# Mutating a nanobody against an Imm70 family immunity protein

The target was an Imm70 family immunity protein from Galliscardovia ingluviei, possibly a single domain of it.

Target sequence: MPIKVWVQDDSKHSCTVGSFAYGNAFFATVCTRLEDGVWGSRFPMVMNYLSWFRTEVEWLSQALLELEVIKRELSALPASDVVWVVDLPEVKPPYDVGGDSEAVNLAEFFTTVDGKNLIDELMDLLAYGQQIDSHVLKNYVYDPYID

Starting nanobody, numbered sequentially along the chain: QVQLVESGGGLVQAGGSLRLSCAASGNIFRNYMMGWYRQTPGSQRELVATIILGNNRYAGNTNYVDSVKGRFTISGDNAKNTVYLQMSSLKPEDTAVYYCNLFESDEETGENYDYWGQGTQVTVSS

Folding the sequences together gives this model.
């Protein structure tokens, strides 16, 4: 099952992130590189709601602000700093699971399945959810490496 | 199917306290969020507080709207699939029907389910 994010009240407004391992790598990278390994300590709306399965309408503005900071700070880090498993930054999936192989930084590394920038697509979805007063949803799959 | 049963509403004087409870029953997925919403006649239902429950890294995380911070506390009992709202320093503006919500996602299909209780009236007199 691919990881997908969509606007609850207009589900055609969506993006498909990719495999579970790839989608999880975005949040694992944020935690490890930007939060000193303490999940949600700087970006609670992104890390505790967007990463899970529902971001409430009331939190969309804050989640947008958090993604702007995340994008800016990941732009300063090389793409090789990607983290696939939180707490175990040296562990990698046995297969190449995604990412832009030509990216020079982490903000450009993360892409949707149709090749768009992941962070930009997430910000667009949150902004649209805010515009129509709708929660934003993500499917969630249990991950023994994180849960 | 999930069923939600609220209790604990009633009439209370300003400055008083109430404790709302919401028990969930039925087949609940391992990952779910519960919350309290409230509604006055002629207005949209508004969020009060949420708590993440179930067996996951997010469980125990709570959040509140600004108007209730410091006065209301949401808590949950994973073993009983029950959420509580401890309301203190109640104001006439807190008068509303309070609804319990449970939101869950099926990990296999990606389908989401949203359940609501029947509501419990809270009336705060001056």

All structures and binding effects described here were computed, and only experiments could confirm them.

## CDR3 beside target F53

The first variant carried S105G in the binder's CDR3, and predicted affinity increased. The serine had rested against target F53, whereas glycine only grazed it. Reduced contact does not explain a gain, but glycine may have let the loop adopt a more comfortable backbone shape. This variant became the parent.

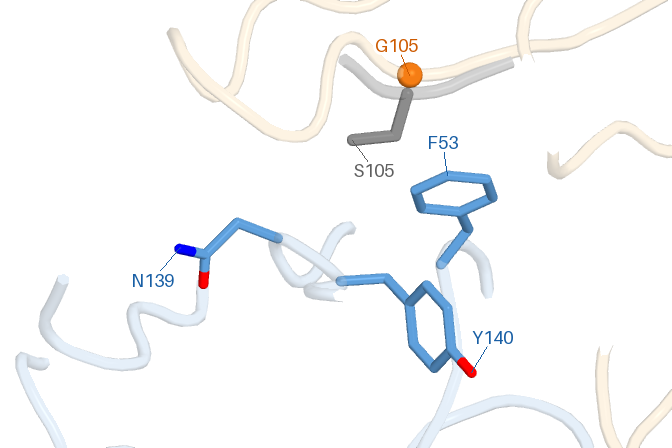
S105G near target F53, N139 and Y140, with the old side chain in gray, the new one in orange and target residues in blue. The close-ups each come from a single predicted structure, whose polar contacts are dashed; the text goes by what most predictions agree on, which may be fewer bonds.

## Around target N48, Y49 and W52

M33R in CDR1 and I52F in CDR2 together made the modelled interaction much stronger. Binder R33 kept the methionine's contacts with target Y49 and W52 and added a salt bridge to target E56, although it also lay near the positive target R54. Arginine suits such a site because its long stem can lie against rings while its tip pairs with an acid. The larger binder F52 kept target Y49 and W52 and also reached N48.

Elsewhere, CDR3 gained contacts, including a backbone hydrogen bond from G110 to target N139, while the binder lost contacts with target Y142 and I146. Neither mutation could be credited alone, and both were carried forward.

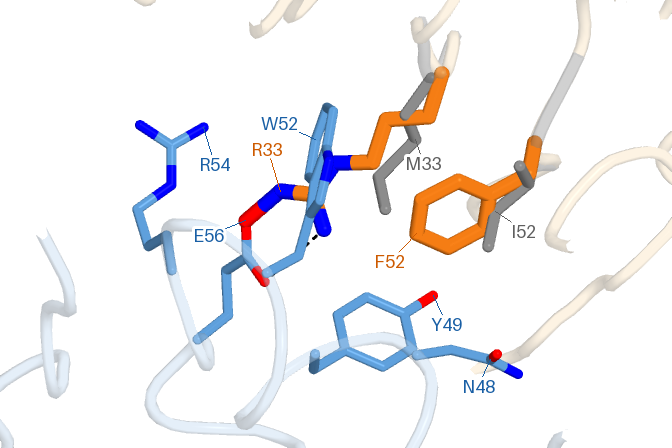
M33R and I52F among target N48, Y49, W52, R54 and E56, with the old binder laid onto the new pose.

Combining R57I in CDR2 with G110Y and D114Q in CDR3 sharply decreased predicted affinity. In the parent, binder R57 touched target W39, G110 bonded to target N139, and D114 formed a salt bridge with target R54. The variant could not be placed reliably, so its contacts were unknown. Losing the acid or crowding the glycine position could each have contributed, and the parent was kept.

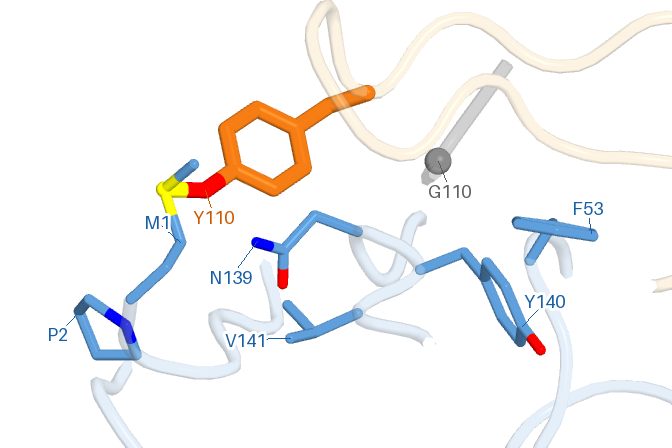
G110Y near target F53, N139, Y140 and V141.

A variant with R30K in CDR1, Y58N in CDR2 and E108D in CDR3 ranked higher. Binder position 30 made no lasting target contact with either residue, and position 108 only skimmed target Y140 throughout. The clearest change was at binder position 58, where a tyrosine touching target W39, N48 and W52 gave way to an asparagine hydrogen-bonded to N48. Binder F52 also lost contact with target W52.

A well-matched pair of amides may have been worth more than the broader aromatic contact, though Y58N was not tested alone. All three mutations entered the new parent.

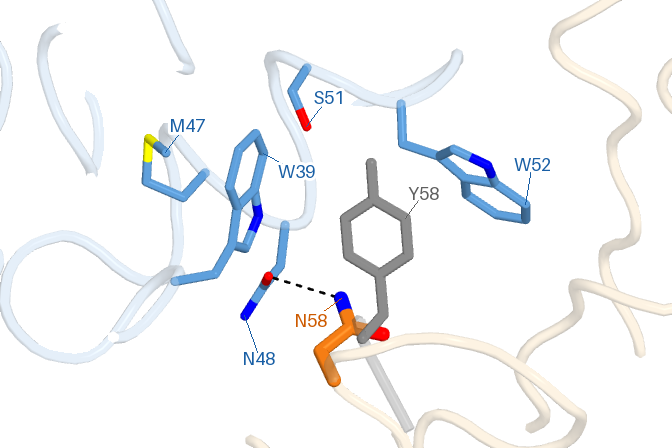
Y58N near target W39, N48, S51 and W52.

## The charged pair, target R54 and E56

R33Y in CDR1, with D108E and T109D in CDR3, was expected to hurt binding badly. No dependable complex emerged. Binder positions 108 and 109 had only brushed target Y140, while R33 had lain against target Y49 and W52 and paired with E56. Tyrosine cannot form that salt bridge, making R33Y the likeliest cause. The variant was dropped.

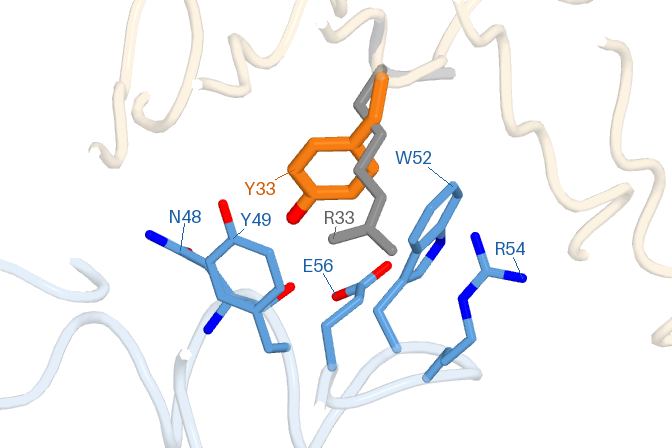
R33Y near target Y49, W52, R54 and E56, with the variant laid onto the parent's pose.

Predicted affinity also fell steeply with D106S and D114V in CDR3. Binder D106 had made only glancing contact with target F53, but D114 had supplied the counter-charge to target R54, which valine cannot do. The variant's placement was too uncertain to confirm this explanation, and the parent stayed.

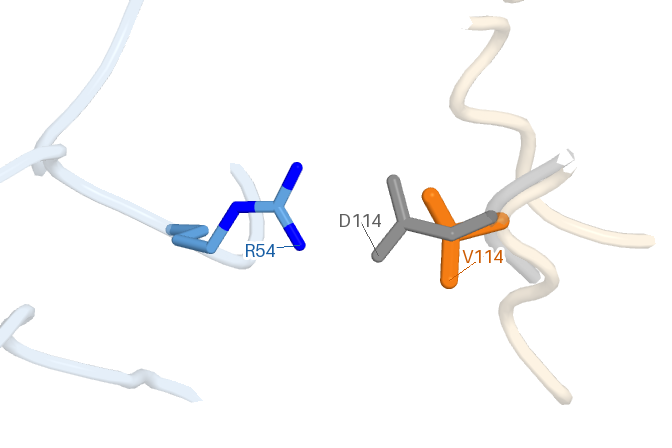
D114V beside target R54, with the variant laid onto the parent's pose.

## CDR2 beside target W39

R57W alone ranked far below the parent. The tryptophan kept the arginine's contact with target W39 and reached target F20 and N24, and the binder made additional contacts with target W52 and Y140. However, binder N58 lost its hydrogen bond to target N48, and binder E107 lost both its contact with target W52 and its backbone bond to target Y140. The bulky ring apparently gained surface at the expense of better-placed interactions, and it was not kept.

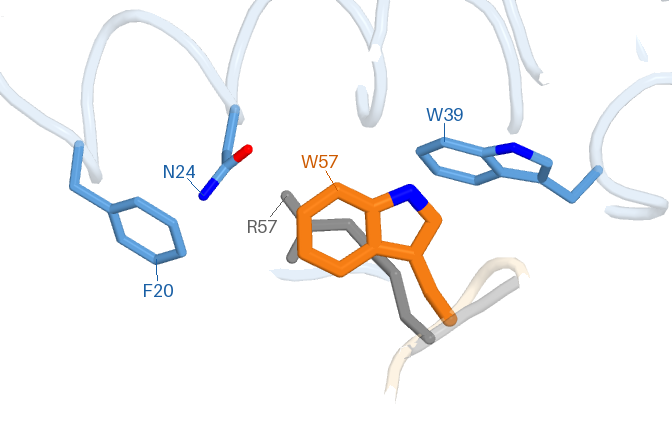
R57W with target F20, N24 and W39, with the old binder laid onto the new pose.

## CDR3 along target W52 and F53

With G105P, the modelled interaction became much weaker. The glycine had lightly touched target W52 and F53, whereas proline made no consistent contact and the binder shifted on the target. Binder F52 and N58 lost their interactions with target N48, and binder F103 left target F53. Proline restricts the backbone, so it probably denied the loop a shape that glycine allowed. Glycine was retained.

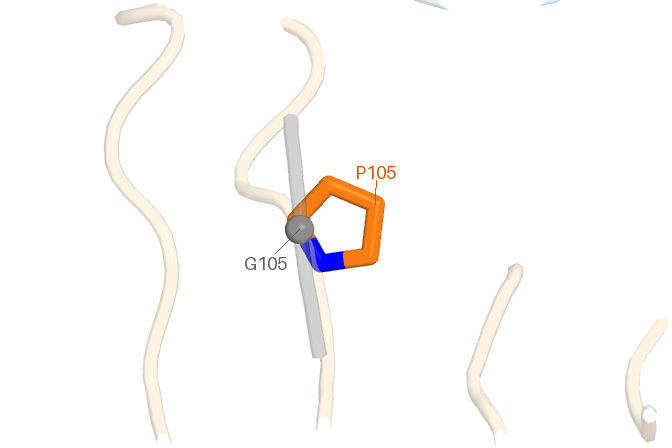
G105P, with the old binder laid onto the new pose and no target residue close enough to draw.

Pairing R33Q in CDR1 with F103Y in CDR3 caused a large drop in predicted affinity and left the binding mode unresolved. Glutamine lacked the charge that binder R33 had offered target E56. Tyrosine added a hydroxyl to a ring that had nestled against target W52, F53 and R54, where it may not have fitted. Either could have been responsible, and neither was kept.

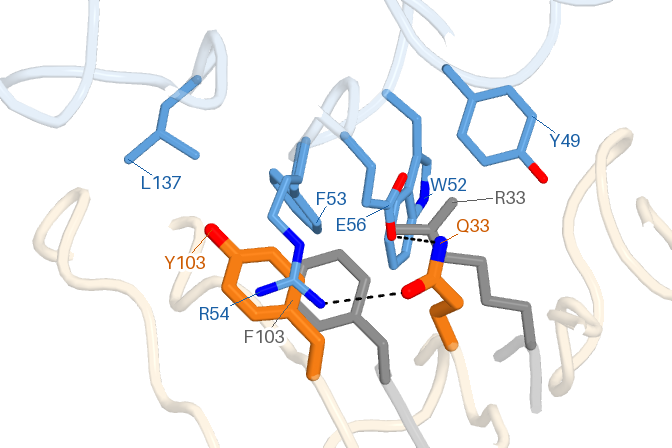
R33Q and F103Y near target Y49, W52, F53, R54 and E56.

The CDR3 variant with D106S and E107Q ranked much lower. Binder position 106 stayed peripheral, with serine grazing target F53 and N139. Binder E107 had lain against target F20, W52 and F53 and made a backbone hydrogen bond to Y140, but glutamine instead bonded to the backbone of target V141.

The bonds from binder N58 to target N48 and from binder G110 to target N139 also disappeared. New contacts from binder F52 to target W52 and binder N61 to target N48 evidently did not compensate. The parent was retained.

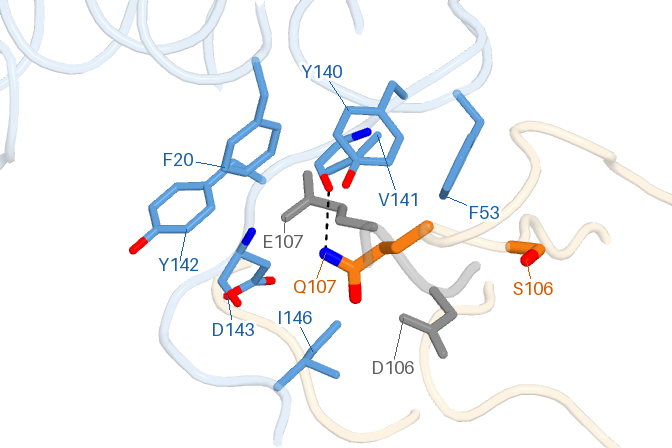
E107Q and D106S near target F20, F53, Y140 and V141.

E107I with D114Q, both in CDR3, was expected to weaken binding greatly and produced no trustworthy structure. Glutamine removed the charge facing target R54, and branched isoleucine may have fitted poorly where the glutamate had stretched along the target's aromatic rings. Their effects could not be separated, and both were discarded.

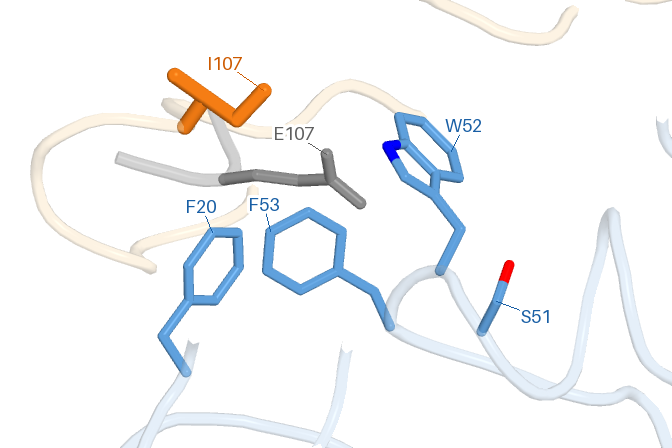
E107I near target F20, S51, W52 and F53, with the variant laid onto the parent's pose.

Introducing G105Q and N112R into CDR3 lowered predicted affinity by a wide margin. Binder Q105 pressed against target F53 and N139, while position 112 left target F53 for W6. Binder E107 lost target W52 and F53, and binder N58 switched its hydrogen bond from target N48 to W39. The longer side chains seemed to rearrange the interface without improving it, so the parent stayed.

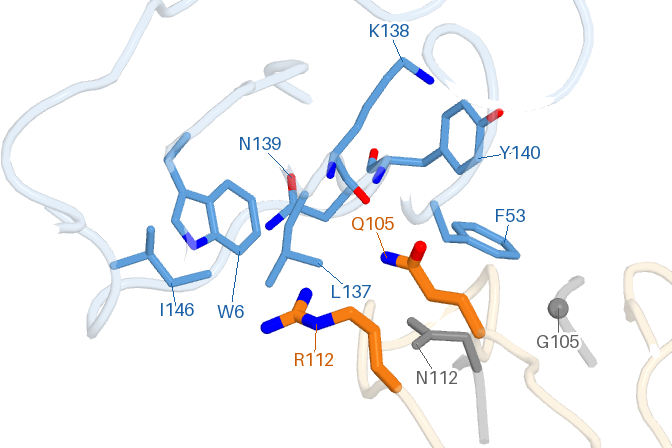
N112R and G105Q near target W6, F53, N139 and Y140.

## Where the CDRs meet target Y49 to R54

A variant spanning the CDRs, with Y32G, F52Y and D114I, ranked far lower and had no reliable placement. Binder Y32 had scarcely touched target W52, though it may have supported its own loop. Binder F52 had sat against target N48 and Y49, and D114I removed the partner of target R54. With several plausible causes, none could be singled out, and the variant was dropped.

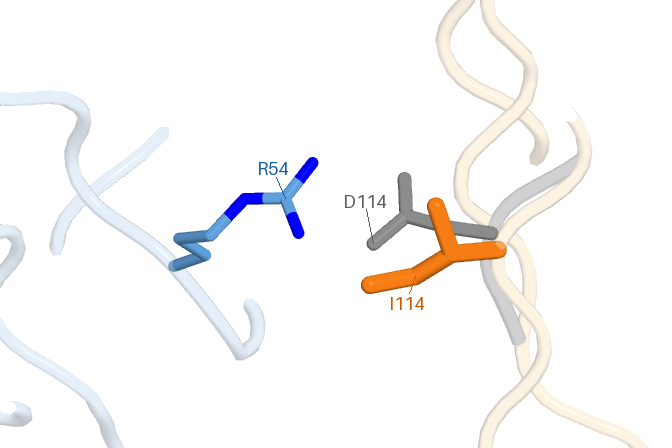
D114I beside target R54, with the variant laid onto the parent's pose.

The modelled interaction was much weaker with T50A in CDR2 plus G105D and N112E in CDR3. Alanine could not make the threonine's side-chain hydrogen bond to target Y49. The other mutations put acids at positions that had bordered target F53, whose ring offers no counter-charge. These remained inferences because the complex was poorly defined, and the parent was kept.

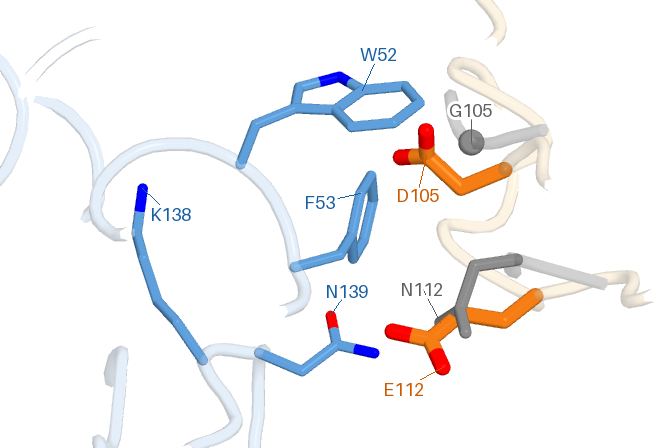
N112E and G105D near target W52, F53, K138 and N139, with the variant laid onto the parent's pose.

G110S and D114N in CDR3 greatly reduced predicted affinity, again without a credible binding mode. Serine may have disturbed the backbone shape that let binder G110 bond to target N139. Asparagine resembles aspartate in size but cannot form a salt bridge with target R54, suggesting that the charge mattered. Neither mutation was carried forward.

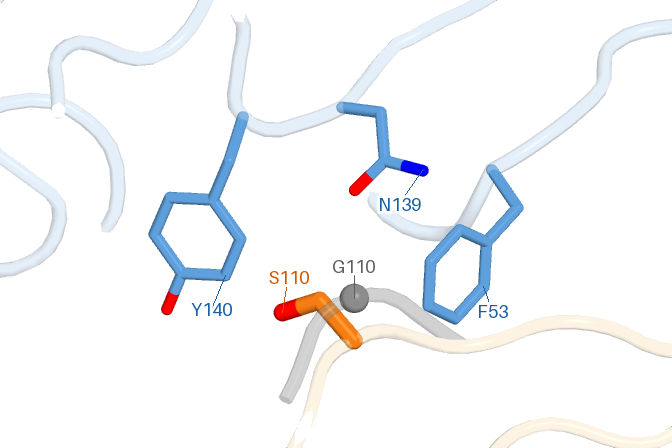
G110S near target F53, N139 and Y140, with the variant laid onto the parent's pose.

N58R in CDR2 with G105I in CDR3 ranked lower, though less severely. Binder R58 touched target N48 and W52 and hydrogen-bonded to target S51 instead of N48. Binder I105 made fuller contact with target W52 and F53, but binder E107 lost W52 and binder N112 lost F53. The larger side chains may simply have displaced useful neighbors, and the parent stayed.

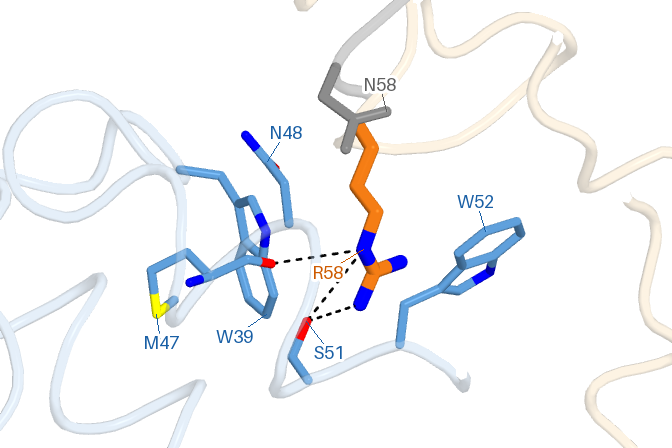
N58R near target W39, N48, S51 and W52.

F52Y alone, in CDR2, was expected to hurt binding severely, and the variant could not be positioned with confidence. The phenylalanine had fitted against target N48 and Y49, and tyrosine differs only by a hydroxyl. That group probably lacked either room or a hydrogen-bond partner, so phenylalanine was retained.

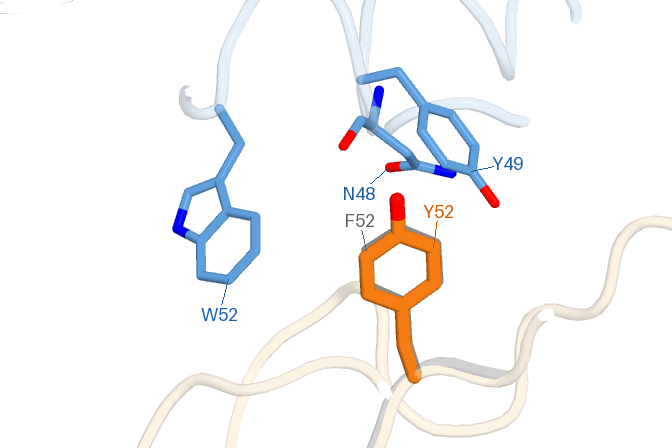
F52Y near target N48, Y49 and W52, with the variant laid onto the parent's pose.

## What this target wants from a binder

The best design carried R30K, M33R, I52F, Y58N, S105G and E108D. It ranked far above the starting nanobody and had a confidently predicted interface.

Final sequence: QVQLVESGGGLVQAGGSLRLSCAASGNIFKNYRMGWYRQTPGSQRELVATIFLGNNRNAGNTNYVDSVKGRFTISGDNAKNTVYLQMSSLKPEDTAVYYCNLFEGDEDTGENYDYWGQGTQVTVSS

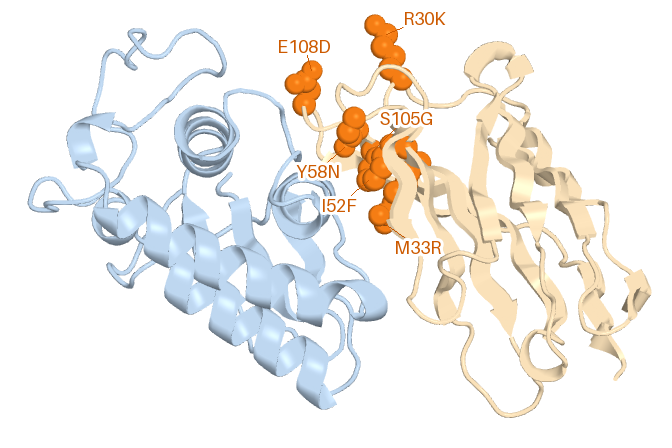
The final complex, with the target in pale blue, the binder in pale orange and the side chains that differ from the start as orange spheres.

The predictions favored complementary charges on the binder: R33 facing target E56 and D114 facing target R54. Every variant that replaced either ranked far lower, although each also carried other mutations.

Along the target's N48 and Y49, the favored binder residues were phenylalanine at 52, with small hydrogen-bonding side chains at 50 (threonine) and 58 (asparagine). Binder R57 covered target W39, and the unmutated framework residues L47, N63 and V65 met the patch around target W59.

Around target W52 and F53, the predictions favored a CDR3 with aromatic F103, a long glutamate at 107 and a compact asparagine at 112. They favored glycine at 105, and the glycine at 110 bonded to target N139 through its backbone.

The clearest things to avoid, each tested alone, were tyrosine at binder position 52, tryptophan at 57 and proline at 105. More broadly, the predictions favored preserving the salt bridges, hydrogen bonds and loop shape over adding bulk to touch more of the target.